Changing an antibody Fv against bacterial elongation factor P

The target was bacterial elongation factor P: MALANDLRKGMAIRYNKHPAIILEVQHRTPGNLRAFVQALIRYISTGKSAEVRFSSTEKVELVEITRQILEFSYTDYHGYHFLEPKTYETVSLQEDLVVSIKEYLTENLLVTVLKIEGSPVQIELPSSVNLKVIESPEGVRGDSTNNVLKPATLETGKVVHVPLFIKEGQAVKIDTRTGAYLGRAD

The starting Fv, with each chain numbered sequentially, was: VH: QVQLEQSGAEVKKPGSSVKVSCKASGPTDTGYYNSWVRQAPGQGLEWMGRIFINSGSTNYAQKFQGRVTFTADKSTATSYMELRSLKSEDTAVYYCARALGFNVPDILDVWGLGTTVTVSS VL: DIVMTQSPLSLPVIPGEPASISCRSSQSLVNRHGLNFLDWYLQKPGQSPQLLIYLASKRASGVPDRFSGSGSGTDFTLTISRVEAEDVGVYYCLQHLNKETLTFGGGTKLEIK

Backbone model:
Amino acid sequence: MALANDLRKGMAIRYNKHPAIILEVQHRTPGNLRAFVQALIRYISTGKSAEVRFSSTEKVELVEITRQILEFSYTDYHGYHFLEPKTYETVSLQEDLVVSIKEYLTENLLVTVLKIEGSPVQIELPSSVNLKVIESPEGVRGDSTNNVLKPATLETGKVVHVPLFIKEGQAVKIDTRTGAYLGRAD
Amino acid sequence: QVQLEQSGAEVKKPGSSVKVSCKASGPTDTGYYNSWVRQAPGQGLEWMGRIFINSGSTNYAQKFQGRVTFTADKSTATSYMELRSLKSEDTAVYYCARALGFNVPDILDVWGLGTTVTVSS
Amino acid sequence: DIVMTQSPLSLPVIPGEPASISCRSSQSLVNRHGLNFLDWYLQKPGQSPQLLIYLASKRASGVPDRFSGSGSGTDFTLTISRVEAEDVGVYYCLQHLNKETLTFGGGTKLEIK
């Protein structure tokens, strides 16, 4: 437990039974009024933000939050296996943590595993990843000034839309938040 | 449990072509690899290459480059191996095999029963 | 190309006794993660090959625990702690470190004395 007056950006708290990260904090001391703390928080489970207000002396539950960088290695009957880069220790994660991001997983991809009180809860990808095109139809040049896109299947099985000049075998940069083509990788 | 069903035995003349099919039955994914492996009579196993069923993307062993073509029809979960310009040395059992996982394409978890191809004049 | 050498070529065994089969590669099969890209297959008489051991030491689904794999780098061993009659057949190792050039060992025939 901590006093609200001691809250800082980057701390994790439990608010209304849900873990959240403090994005911004303002300590307000109105003239002849009681001091308060106004915080912008983001709930970890939903990603939604909320503005909340605390009395400066209000007690707030702190939550231990840690991040572990892991490198993807392989999958088998038992799950998805990652390697801690310095110790080479294997960390195995189950399908339910990986399902939303597995279209971006390639050998050696570095991810960040978010842990709450020591337990993995979420995998954070880099903002972009490079993926090789394994199938795409040959592009046909148009006479239009519009950007014409074509489907491309990437090495992970993901389908994205790319410019007509992209060929099979080329690596492309993909936004991991939107799934969109960002440019050539090479 | 996935099972791989291969087409029946074939007798071919030298210089002709053969096309062997491999159909997955049971639970099927769109994101898996099939490999083709052959075995001549009394001999060991020889890897011919692999295909990614979802996209049709292929990798061929150098020995077969230019003579073999893999294709796939993902709507029927079927892959095909076509070997052209057949020689008597191509007499073998041809196996298809499914990879264990998407990034371990060469750990061959499930195998078909094999298709005997006999090349004789 | 990576050359795979198996020994012995033939291995007669008395049921109930242990057996070991060796596989040696011309280059290391370890990737940057410390995984050994070496698998073991059994082909029983008249049957298709079946996966026994993957990544040098991991048992495939349904494989009895009397089968174990060991070794690293260039030297690998498949061990059967107590041979049973249904274990007869030809054992193959496979290297797949090089994704473009996969090579099987020449095979080891296990047979009952």
């Amino acid at each position: 437990m901590a006093l609200a007056n001691d809250l800082r950006k980057g701390m994790a708290i439990r608010y209304n039974k849900h873990p959240a990260i403090i994005l911004e904090v303002q300590h307000r001391t109105p003239g002849n009024l009681r001091a308060f703390v106004q915080a912008l928080i983001r709930y970890i489970s939903t990603g939604k933000s909320a503005e909340v207000r605390f009395s400066s002396t209000e007690k707030v539950e702190l939550v231990e939050i840690t991040r572990q960088i892991l490198e993807f290695s392989y999958t088998d009957y038992h799950g998805y296996h990652f390697l801690e880069p310095k110790t080479y220790e294997t960390v195995s994660l189950q399908e339910d943590l990986v399902v939303s991001i597995k279209e971006y997983l390639t050998e050696n991809l570095l991810v960040t595993v978010l842990k709450i009180e020591g337990s993995p809860v979420q995998i954070e990808l880099p903002s972009s990843v490079n993926l090789k095109v394994i199938e795409s139809p040959e592009g046909v040049r148009g006479d239009s000034t519009n950007n014409v896109l074509k489907p491309a299947t990437l090495e992970t099985g993901k389908v994205v839309h790319v410019p007509l000049f992209i060929k099979e075998g080329q690596a492309v940069k993909i936004d991991t938040r939107t799934g969109a083509y960002l440019g050539r990788a090479d | 449990q996935v099972q791989l069903e291969q087409s029946g035995a074939e007798v071919k003349k030298p210089g002709s072509s053969v096309k062997v099919s491999c159909k997955a039955s049971g639970p099927t994914d769109t994101g898996y690899y099939n490999s083709w492996v052959r075995q001549a009579p009394g001999q060991g196993l020889e890897w011919m290459g692999r295909i990614f069923i979802n996209s049709g993307s292929t990798n061929y062993a150098q020995k077969f480059q230019g003579r073999v073509t893999f294709t796939a029809d993902k709507s029927t979960a079927t892959s095909y191996m076509e070997l052209r310009s057949l020689k008597s040395e191509d007499t073998a059992v041809y196996y298809c095999a499914r990879a264990l996982g998407f990034n371990v394409p060469d750990i061959l978890d499930v195998w078909g029963l094999g298709t005997t191809v006999t090349v004789s004049s | 190309d990576i050359v795979m050498t198996q020994s012995p070529l033939s291995l007669p065994v008395i049921p109930g006794e242990p057996a070991s089969i060796s596989c040696r590669s011309s280059q290391s099969l370890v990737n940057r993660h410390g995984l050994n890209f070496l698998d073991w297959y059994l082909q029983k008489p008249g049957q298709s090959p079946q996966l026994l051991i993957y990544l040098a030491s991991k048992r495939a689904s349904g494989v009895p625990d009397r089968f174990s794999g060991s070794g690293s780098g260039t030297d690998f061993t498949l061990t059967i702690s107590r041979v049973e009659a249904e274990d007869v057949g030809v054992y193959y190792c496979l290297q797949h470190l090089n994704k473009e050039t996969l090579t099987f060992g020449g095979g080891t025939k296990l047979e009952i004395k």

Every structure and binding outcome described here was predicted by computation, and none was measured.

Step 1 was VH p.Ser55His + VH p.Phe102Ile + VL p.Tyr54His + VL p.Ser61Gly. On the target, VH Ser55 had touched Ile134, Glu135 and Thr153, and VH Phe102 had touched Phe72, Thr75 and Leu105. Both VL residues met target Tyr77, and VL Tyr54 hydrogen-bonded to Asp76. Under these changes, predicted affinity moved sharply downward. No reliable complex emerged, so the loss of the tyrosine's contacts was only one possible cause.

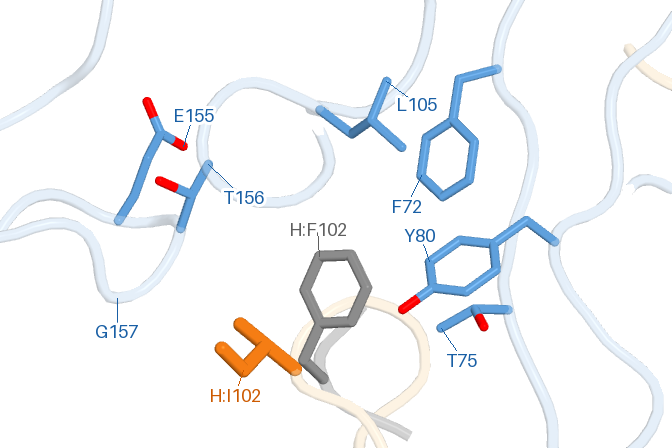
VH p.Phe102Ile, old side chain in gray and new in orange, with target residues including Phe72, Thr75 and Leu105 in blue. Dashes in these pictures mark polar contacts in a single prediction; the text follows the consensus of the predictions, so the two can differ.

Step 2, all in VL, was p.Arg32Ala + p.Leu55Ile + p.Lys58Tyr + p.Ala60Glu. VL Arg32 had formed a salt bridge with target Glu71, VL Leu55 and Lys58 had contacted target Tyr74, and VL Ala60 had grazed Tyr77. With these changes, engagement was likely to be severely impaired. The binder could not be placed with confidence. Removing the salt bridge may have contributed.

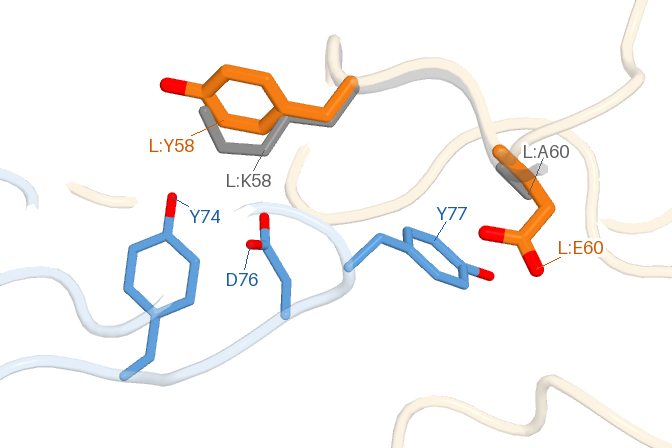
VL p.Lys58Tyr + VL p.Ala60Glu, laid onto the earlier pose, with target Tyr74, Asp76 and Tyr77.

Step 3 was VH p.Tyr33Phe + VH p.Ser57Ala + VH p.Phe102Ile + VL p.His33Gln. VH Tyr33 had no stable contact, VH Ser57 touched target Ile134, VH Phe102 sat as before, and VL His33 hydrogen-bonded to target Glu71, Ser73 and Asn108. The model indicated greatly improved binding, making this the reference, the design on which further changes were built. VH Ile102 kept the old packing and added backbone hydrogen bonds to target Thr75, while VL Gln33 bonded to Ser73 and the Phe72 backbone. Both loops may have seated better, though no single change could be credited.

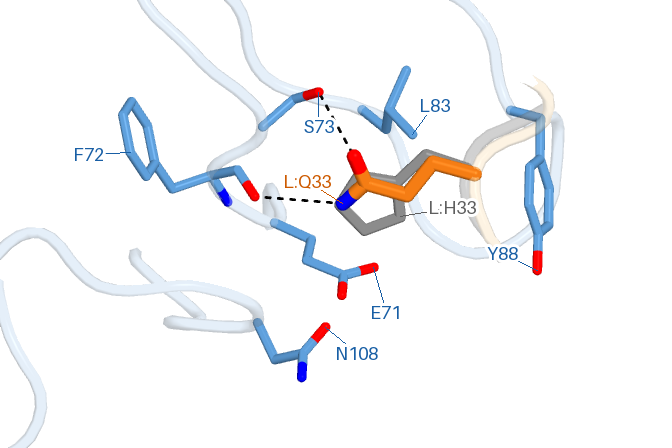
VL p.His33Gln with target Glu71, Phe72, Ser73 and Leu83.

Step 4 was VH p.Leu100Arg + VH p.Val104Tyr + VL p.Tyr54Leu + VL p.Arg59Asn. VH Leu100 and VL Tyr54 had rested against target Asp76 and Tyr77, VH Val104 against Tyr74, and VL Arg59 had brushed Tyr77. The set likely made a far looser binder than the reference. There was no trustworthy structure, but disturbed packing around target Asp76 and Tyr77 seemed plausible.

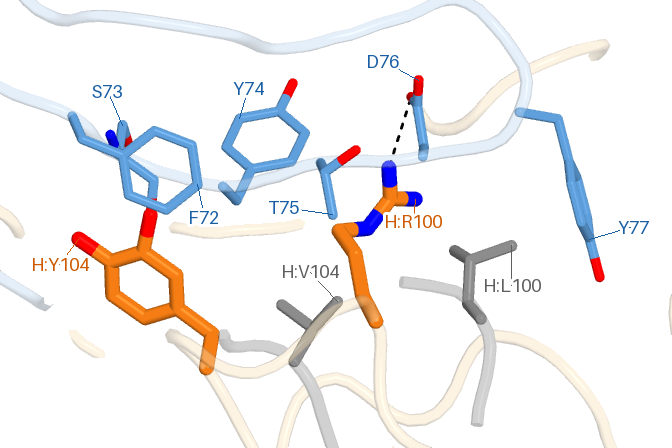
VH p.Leu100Arg + VH p.Val104Tyr with target Phe72 through Tyr77.

Step 5, all in VH, was p.Ala57Ile + p.Ile102Thr + p.Asn103Ser + p.Asp109Phe. In order, the old residues had touched target Ile134, packed against Phe72 and Leu105, hydrogen-bonded to the Ser73 backbone, and hydrogen-bonded to Tyr77. This variant was expected to bind more weakly than the reference. VH Ile57 and Phe109 found packing partners, but VH Thr102 scarcely reached the target and VH Ser103 had no lasting contact, suggesting that CDR-H3 had loosened its grip.

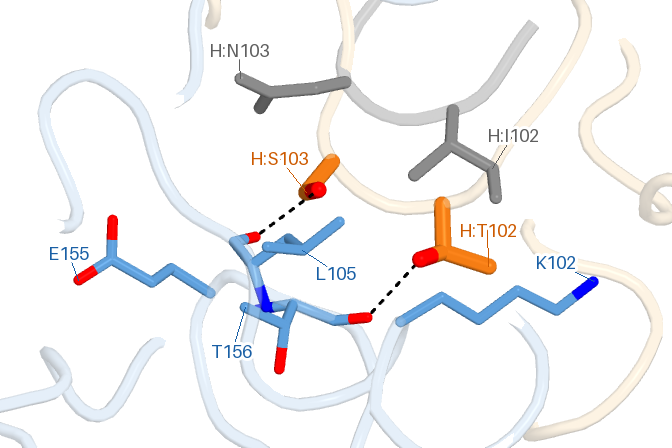
VH p.Asn103Ser + VH p.Ile102Thr, the old binder laid onto the new pose, with target Lys102, Leu105, Glu155 and Thr156.

Step 6 was VH p.Asn54Thr + VH p.Leu100Gly + VL p.Arg32His + VL p.Ala60Pro. VH Asn54 had skimmed target Gly157, VH Leu100 and VL Ala60 had lain against Tyr77, and VL Arg32 had paired with Glu71. Computed affinity fell steeply, with no dependable pose. Glycine has no side chain to pack and histidine is mostly uncharged, so both anchoring points may have weakened.

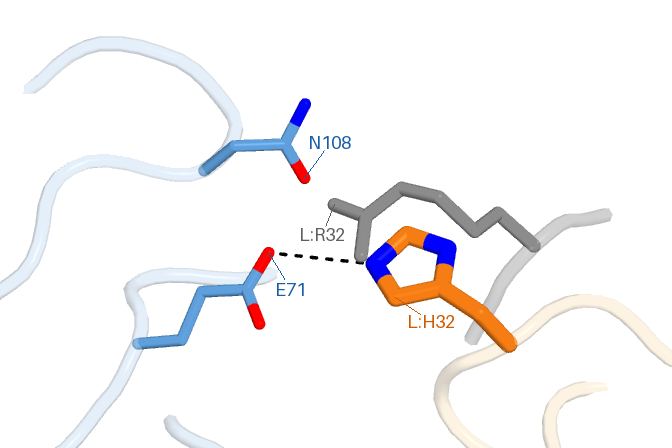
VL p.Arg32His with target Glu71 and Asn108.

Step 7 was VL p.His96Asn + VL p.Glu100Phe, at CDR-L3 positions without stable target contacts. Engagement was predicted to be enhanced, and this became the reference. VL Phe100 lay against target Lys132 and Ile134, while VL Asn96 stayed out of contact. The pose shifted, bringing VH Phe33 onto target Ile134 and VH Ile102 onto target Lys102. An aromatic ring probably suited the isoleucine and the lysine's hydrocarbon stem better than a carboxylate did.

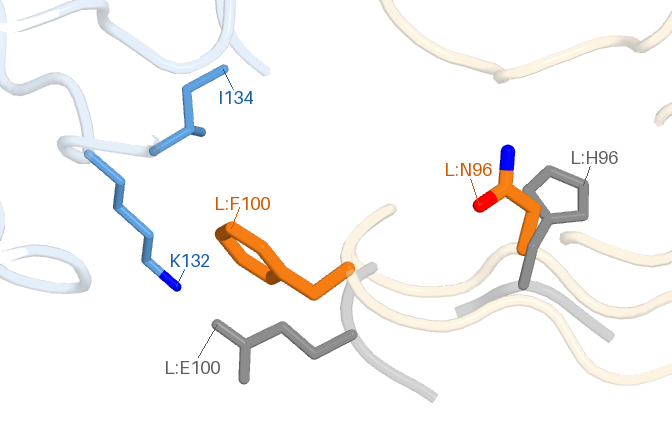
VL p.Glu100Phe + VL p.His96Asn, the old binder laid onto the new pose, with target Lys132 and Ile134.

Step 8 was VH p.Phe33Val + VH p.Ala57Ser + VH p.Val104Trp + VL p.Gln33Leu. VH Phe33 and Ala57 had shared target Ile134, VH Val104 had contacted Phe72 and Thr75, and VL Gln33 had hydrogen-bonded to Glu71, Phe72 and Ser73. The model showed essentially unaltered binding, so the reference stayed. VH Val33 and Trp104 made little contact, but VL Leu33 packed in the glutamine's place, and VH Ser55 and Ser57 bonded to the target's Gly157 backbone. Gains may have balanced losses.

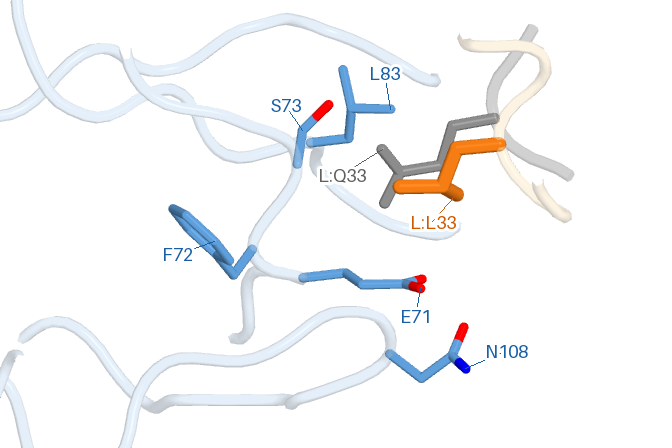
VL p.Gln33Leu with target Glu71, Ser73 and Leu83.

Step 9 was VH p.Ala57Arg + VL p.Arg32Lys. The alanine had nestled against target Ile134, Glu135 and Thr153, and the arginine had paired with Glu71. Together these likely made a much looser binder. VH Arg57 kept only target Thr153, and VL Lys32 lost the salt bridge. Lysine may have lacked the reach despite its charge, and arginine may have crowded CDR-H2.

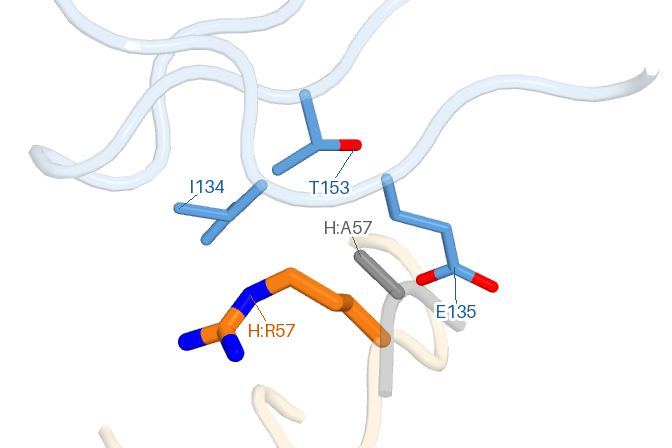
VH p.Ala57Arg with target Ile134, Glu135 and Thr153.

Step 10 was VH p.Ile102Thr + VL p.Ala60Leu. The isoleucine had packed against target Lys102, Glu103 and Thr156, and the alanine against Tyr77. Weaker binding than the reference was expected. VL Leu60 still met target Tyr77, but VH Thr102 held only Thr156. Its new hydrogen bond there apparently did not repay the lost packing.

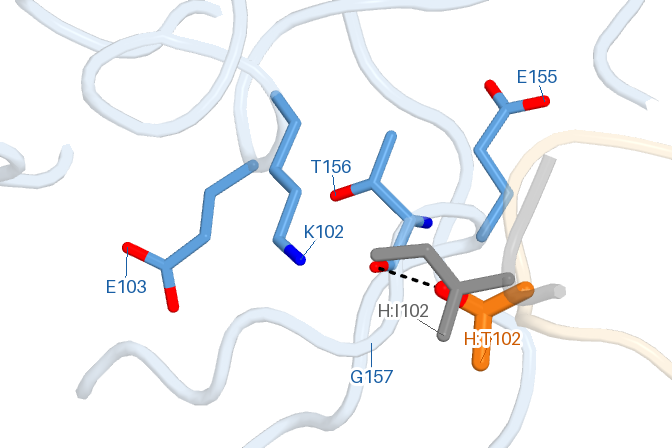
VH p.Ile102Thr with target Lys102, Glu103 and Thr156.

Step 11 was VH p.Phe33Lys + VL p.Leu35Gln. The phenylalanine had covered target Ile134 and Thr156, and the leucine Tyr74. Under this pair, predicted affinity dropped a long way. VL Gln35 kept target Tyr74 and bonded to Ser73, but VH Lys33 made no stable contact and VH Ile102 lost packing. Since valine had been tolerated at VH position 33 in step 8, charge beside a nonpolar patch seemed a likelier cause than losing the ring.

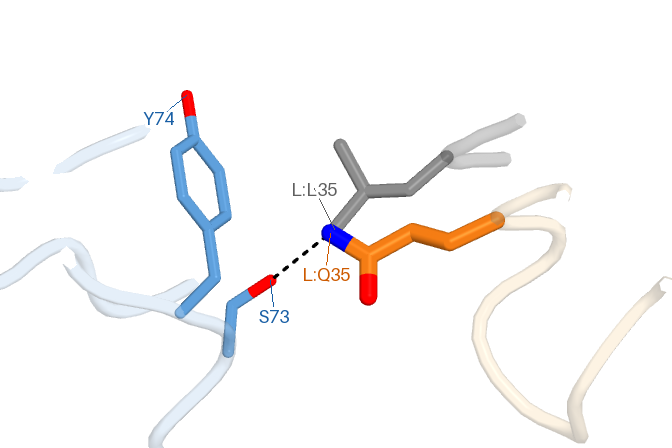
VL p.Leu35Gln with target Ser73 and Tyr74.

Step 12 was VH p.Gly31Lys + VH p.Asn34Leu + VH p.Asp106Leu + VL p.Thr101Gln. None of the old residues had touched the target consistently. Modelled binding improved, and this became the reference. VH Lys31, in CDR-H1, formed a salt bridge with target Glu103, and VH Val104 and Ile107 gained packing on target Tyr74 and Tyr77, respectively. The charge pair was a plausible contributor, though the other changes, still out of contact, may have reshaped the loops.

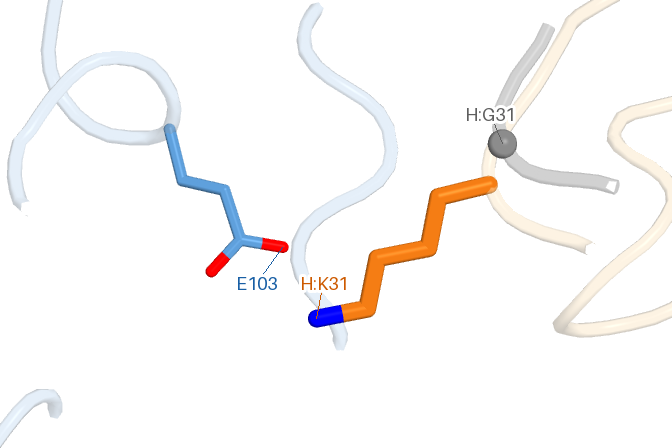
VH p.Gly31Lys with target Glu103.

Step 13 was VH p.Val104Ile + VH p.Asp109Asn. The valine had touched target Tyr74 and shared a backbone hydrogen bond with Thr75, and the aspartate had bonded to Tyr77. The binder was likely neither tighter nor looser, and the reference was kept. VH Ile104 retained the backbone bond and packed against target Phe72 and Glu107, while VH Asn109 only grazed Tyr77. The aspartate's bond appeared dispensable or compensated.

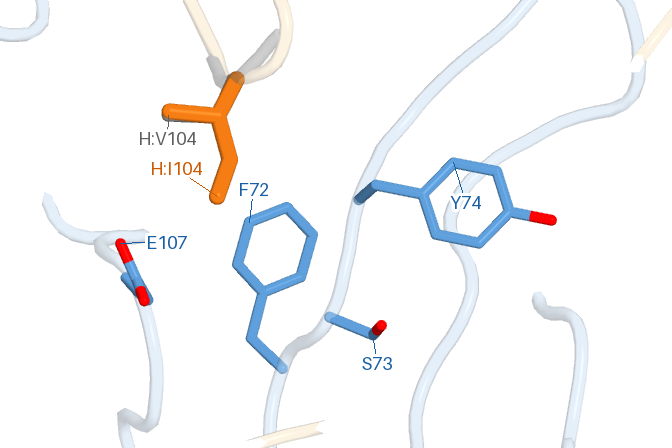
VH p.Val104Ile with target Phe72, Tyr74 and Glu107.

Step 14 was VH p.Asn59Pro + VH p.Pro105Arg. The asparagine had hydrogen-bonded to the target's Ile134 backbone, and the proline had lightly touched Tyr74 and Thr75. The variant was expected to bind far more weakly. VH Arg105 gained a salt bridge with target Glu107, but VH Pro59 lost the hydrogen bond, and VH Phe33 and Ile102 left target Thr156. Adding one proline and removing another may have distorted both loops.

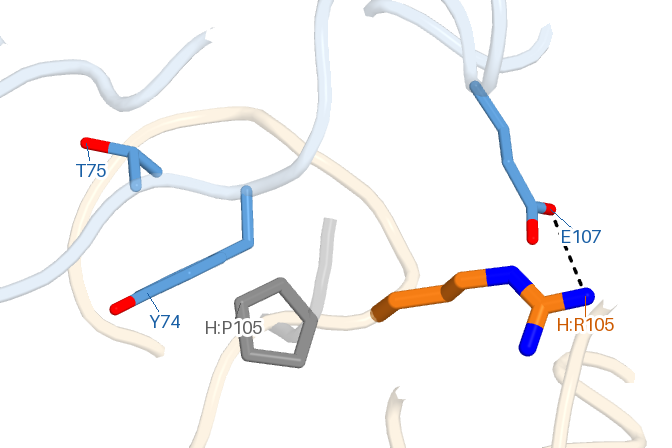
VH p.Pro105Arg with target Tyr74, Thr75 and Glu107.

Step 15 was VH p.Phe33Trp + VH p.Phe52Tyr + VH p.Val104Ser + VL p.Phe37Lys. In order, the old side chains had met target Ile134 and Thr156, Gly157, Tyr74 and, faintly, Glu107. Predicted affinity moved downward. VH Trp33 still packed, VH Ser104 and VL Lys37 engaged target Glu107, and VH Tyr52 bonded to Glu103. However, VH Lys31 lost its salt bridge and VH Ser55 and Asn59 their hydrogen bonds, which perhaps outweighed the gains.

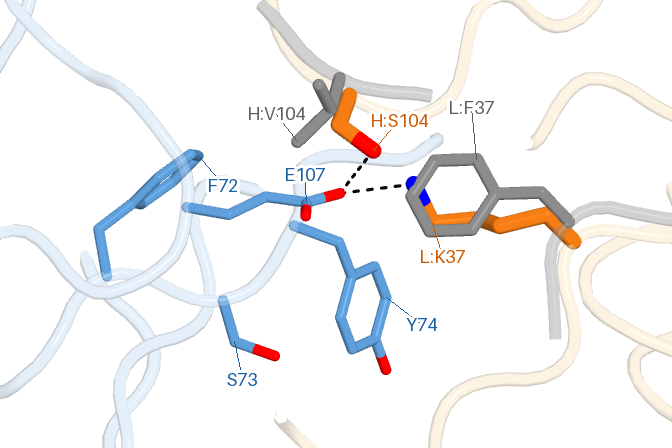
VH p.Val104Ser + VL p.Phe37Lys with target Phe72, Tyr74 and Glu107.

Step 16 was VH p.Asn103Met + VH p.Pro105Gln + VL p.Tyr54His + VL p.Phe100Tyr. VH Asn103 had bonded to the target backbone at Lys102 and Leu105, VH Pro105 had brushed Tyr74 and Thr75, VL Tyr54 had held Asp76 and Tyr77, and VL Phe100 had covered Lys132 and Ile134. Engagement was likely to be greatly impaired. No convincing complex was available to explain this, though lost hydrogen bonds were a possibility.

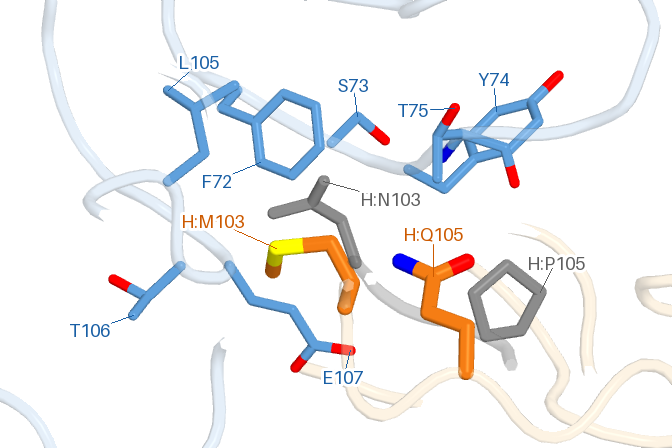
VH p.Asn103Met + VH p.Pro105Gln with target Phe72, Tyr74, Thr75 and Leu105.

Step 17 was VH p.Ala57His + VH p.Asn59Phe + VL p.Gln33Lys + VL p.Phe100Val. VH Ala57 had touched target Glu135 and Thr153, VH Asn59 and VL Phe100 had shared Ile134, and VL Gln33 had bonded to Glu71, Phe72 and Ser73. The model reported strongly impaired binding. VH His57 bonded to target Thr153 and VL Lys33 paired with Glu71, but VH Phe59 lost the bond to the Ile134 backbone and VL Val100 no longer reached Lys132. A weaker hold on that strand may have dominated.

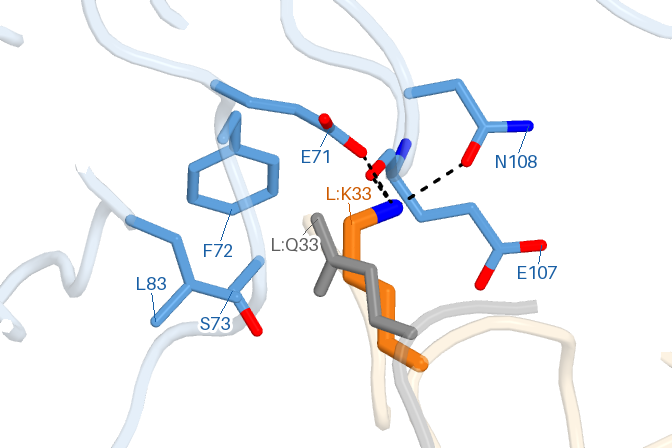
VL p.Gln33Lys with target Glu71, Ser73, Glu107 and Asn108.

The best design overall carried the changes from steps 3, 7 and 12 and was predicted to bind far better than the start, with a confidently modelled interface: VH: QVQLEQSGAEVKKPGSSVKVSCKASGPTDTKYFLSWVRQAPGQGLEWMGRIFINSGATNYAQKFQGRVTFTADKSTATSYMELRSLKSEDTAVYYCARALGINVPLILDVWGLGTTVTVSS VL: DIVMTQSPLSLPVIPGEPASISCRSSQSLVNRQGLNFLDWYLQKPGQSPQLLIYLASKRASGVPDRFSGSGSGTDFTLTISRVEAEDVGVYYCLQNLNKFQLTFGGGTKLEIK

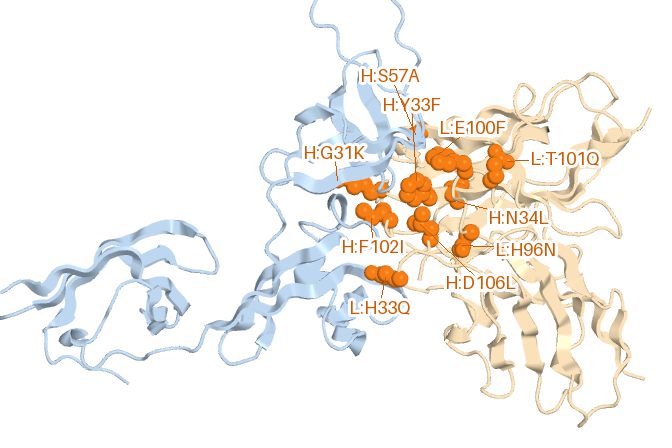
The whole final complex, target in pale blue and binder in pale orange, with side chains that differ from the start as orange spheres.

The predictions favored a binder that gripped the target from Glu71 to Tyr77. That meant arginine at VL position 32, although it had no steady contact in the final model, a neutral residue such as glutamine at VL position 33, and VL Tyr54 hydrogen-bonding to target Asp76. VL Leu35, Leu55 and Lys58 surrounded target Tyr74, while nonpolar VH Leu100 and Ile107 met Tyr77. In CDR-H3, the models preferred a hydrophobic VH Ile102 and a VH Asn103 able to bond to the target backbone, with more latitude at VH positions 104 and 109.

Around target Ile134 and Thr153, they favored nonpolar residues at VH position 33 and VL position 100, a small one at VH position 57, and the hydrogen-bonding amide of VH Asn59. A positive VH Lys31 complemented target Glu103.

They disfavored sets that replaced VL Arg32, VL Tyr54 or VH Leu100, put threonine at VH position 102 or long positive side chains at VH positions 33 or 57, or gained a salt bridge at the expense of established contacts. Because every step combined changes, each of these single-position preferences remained an inference.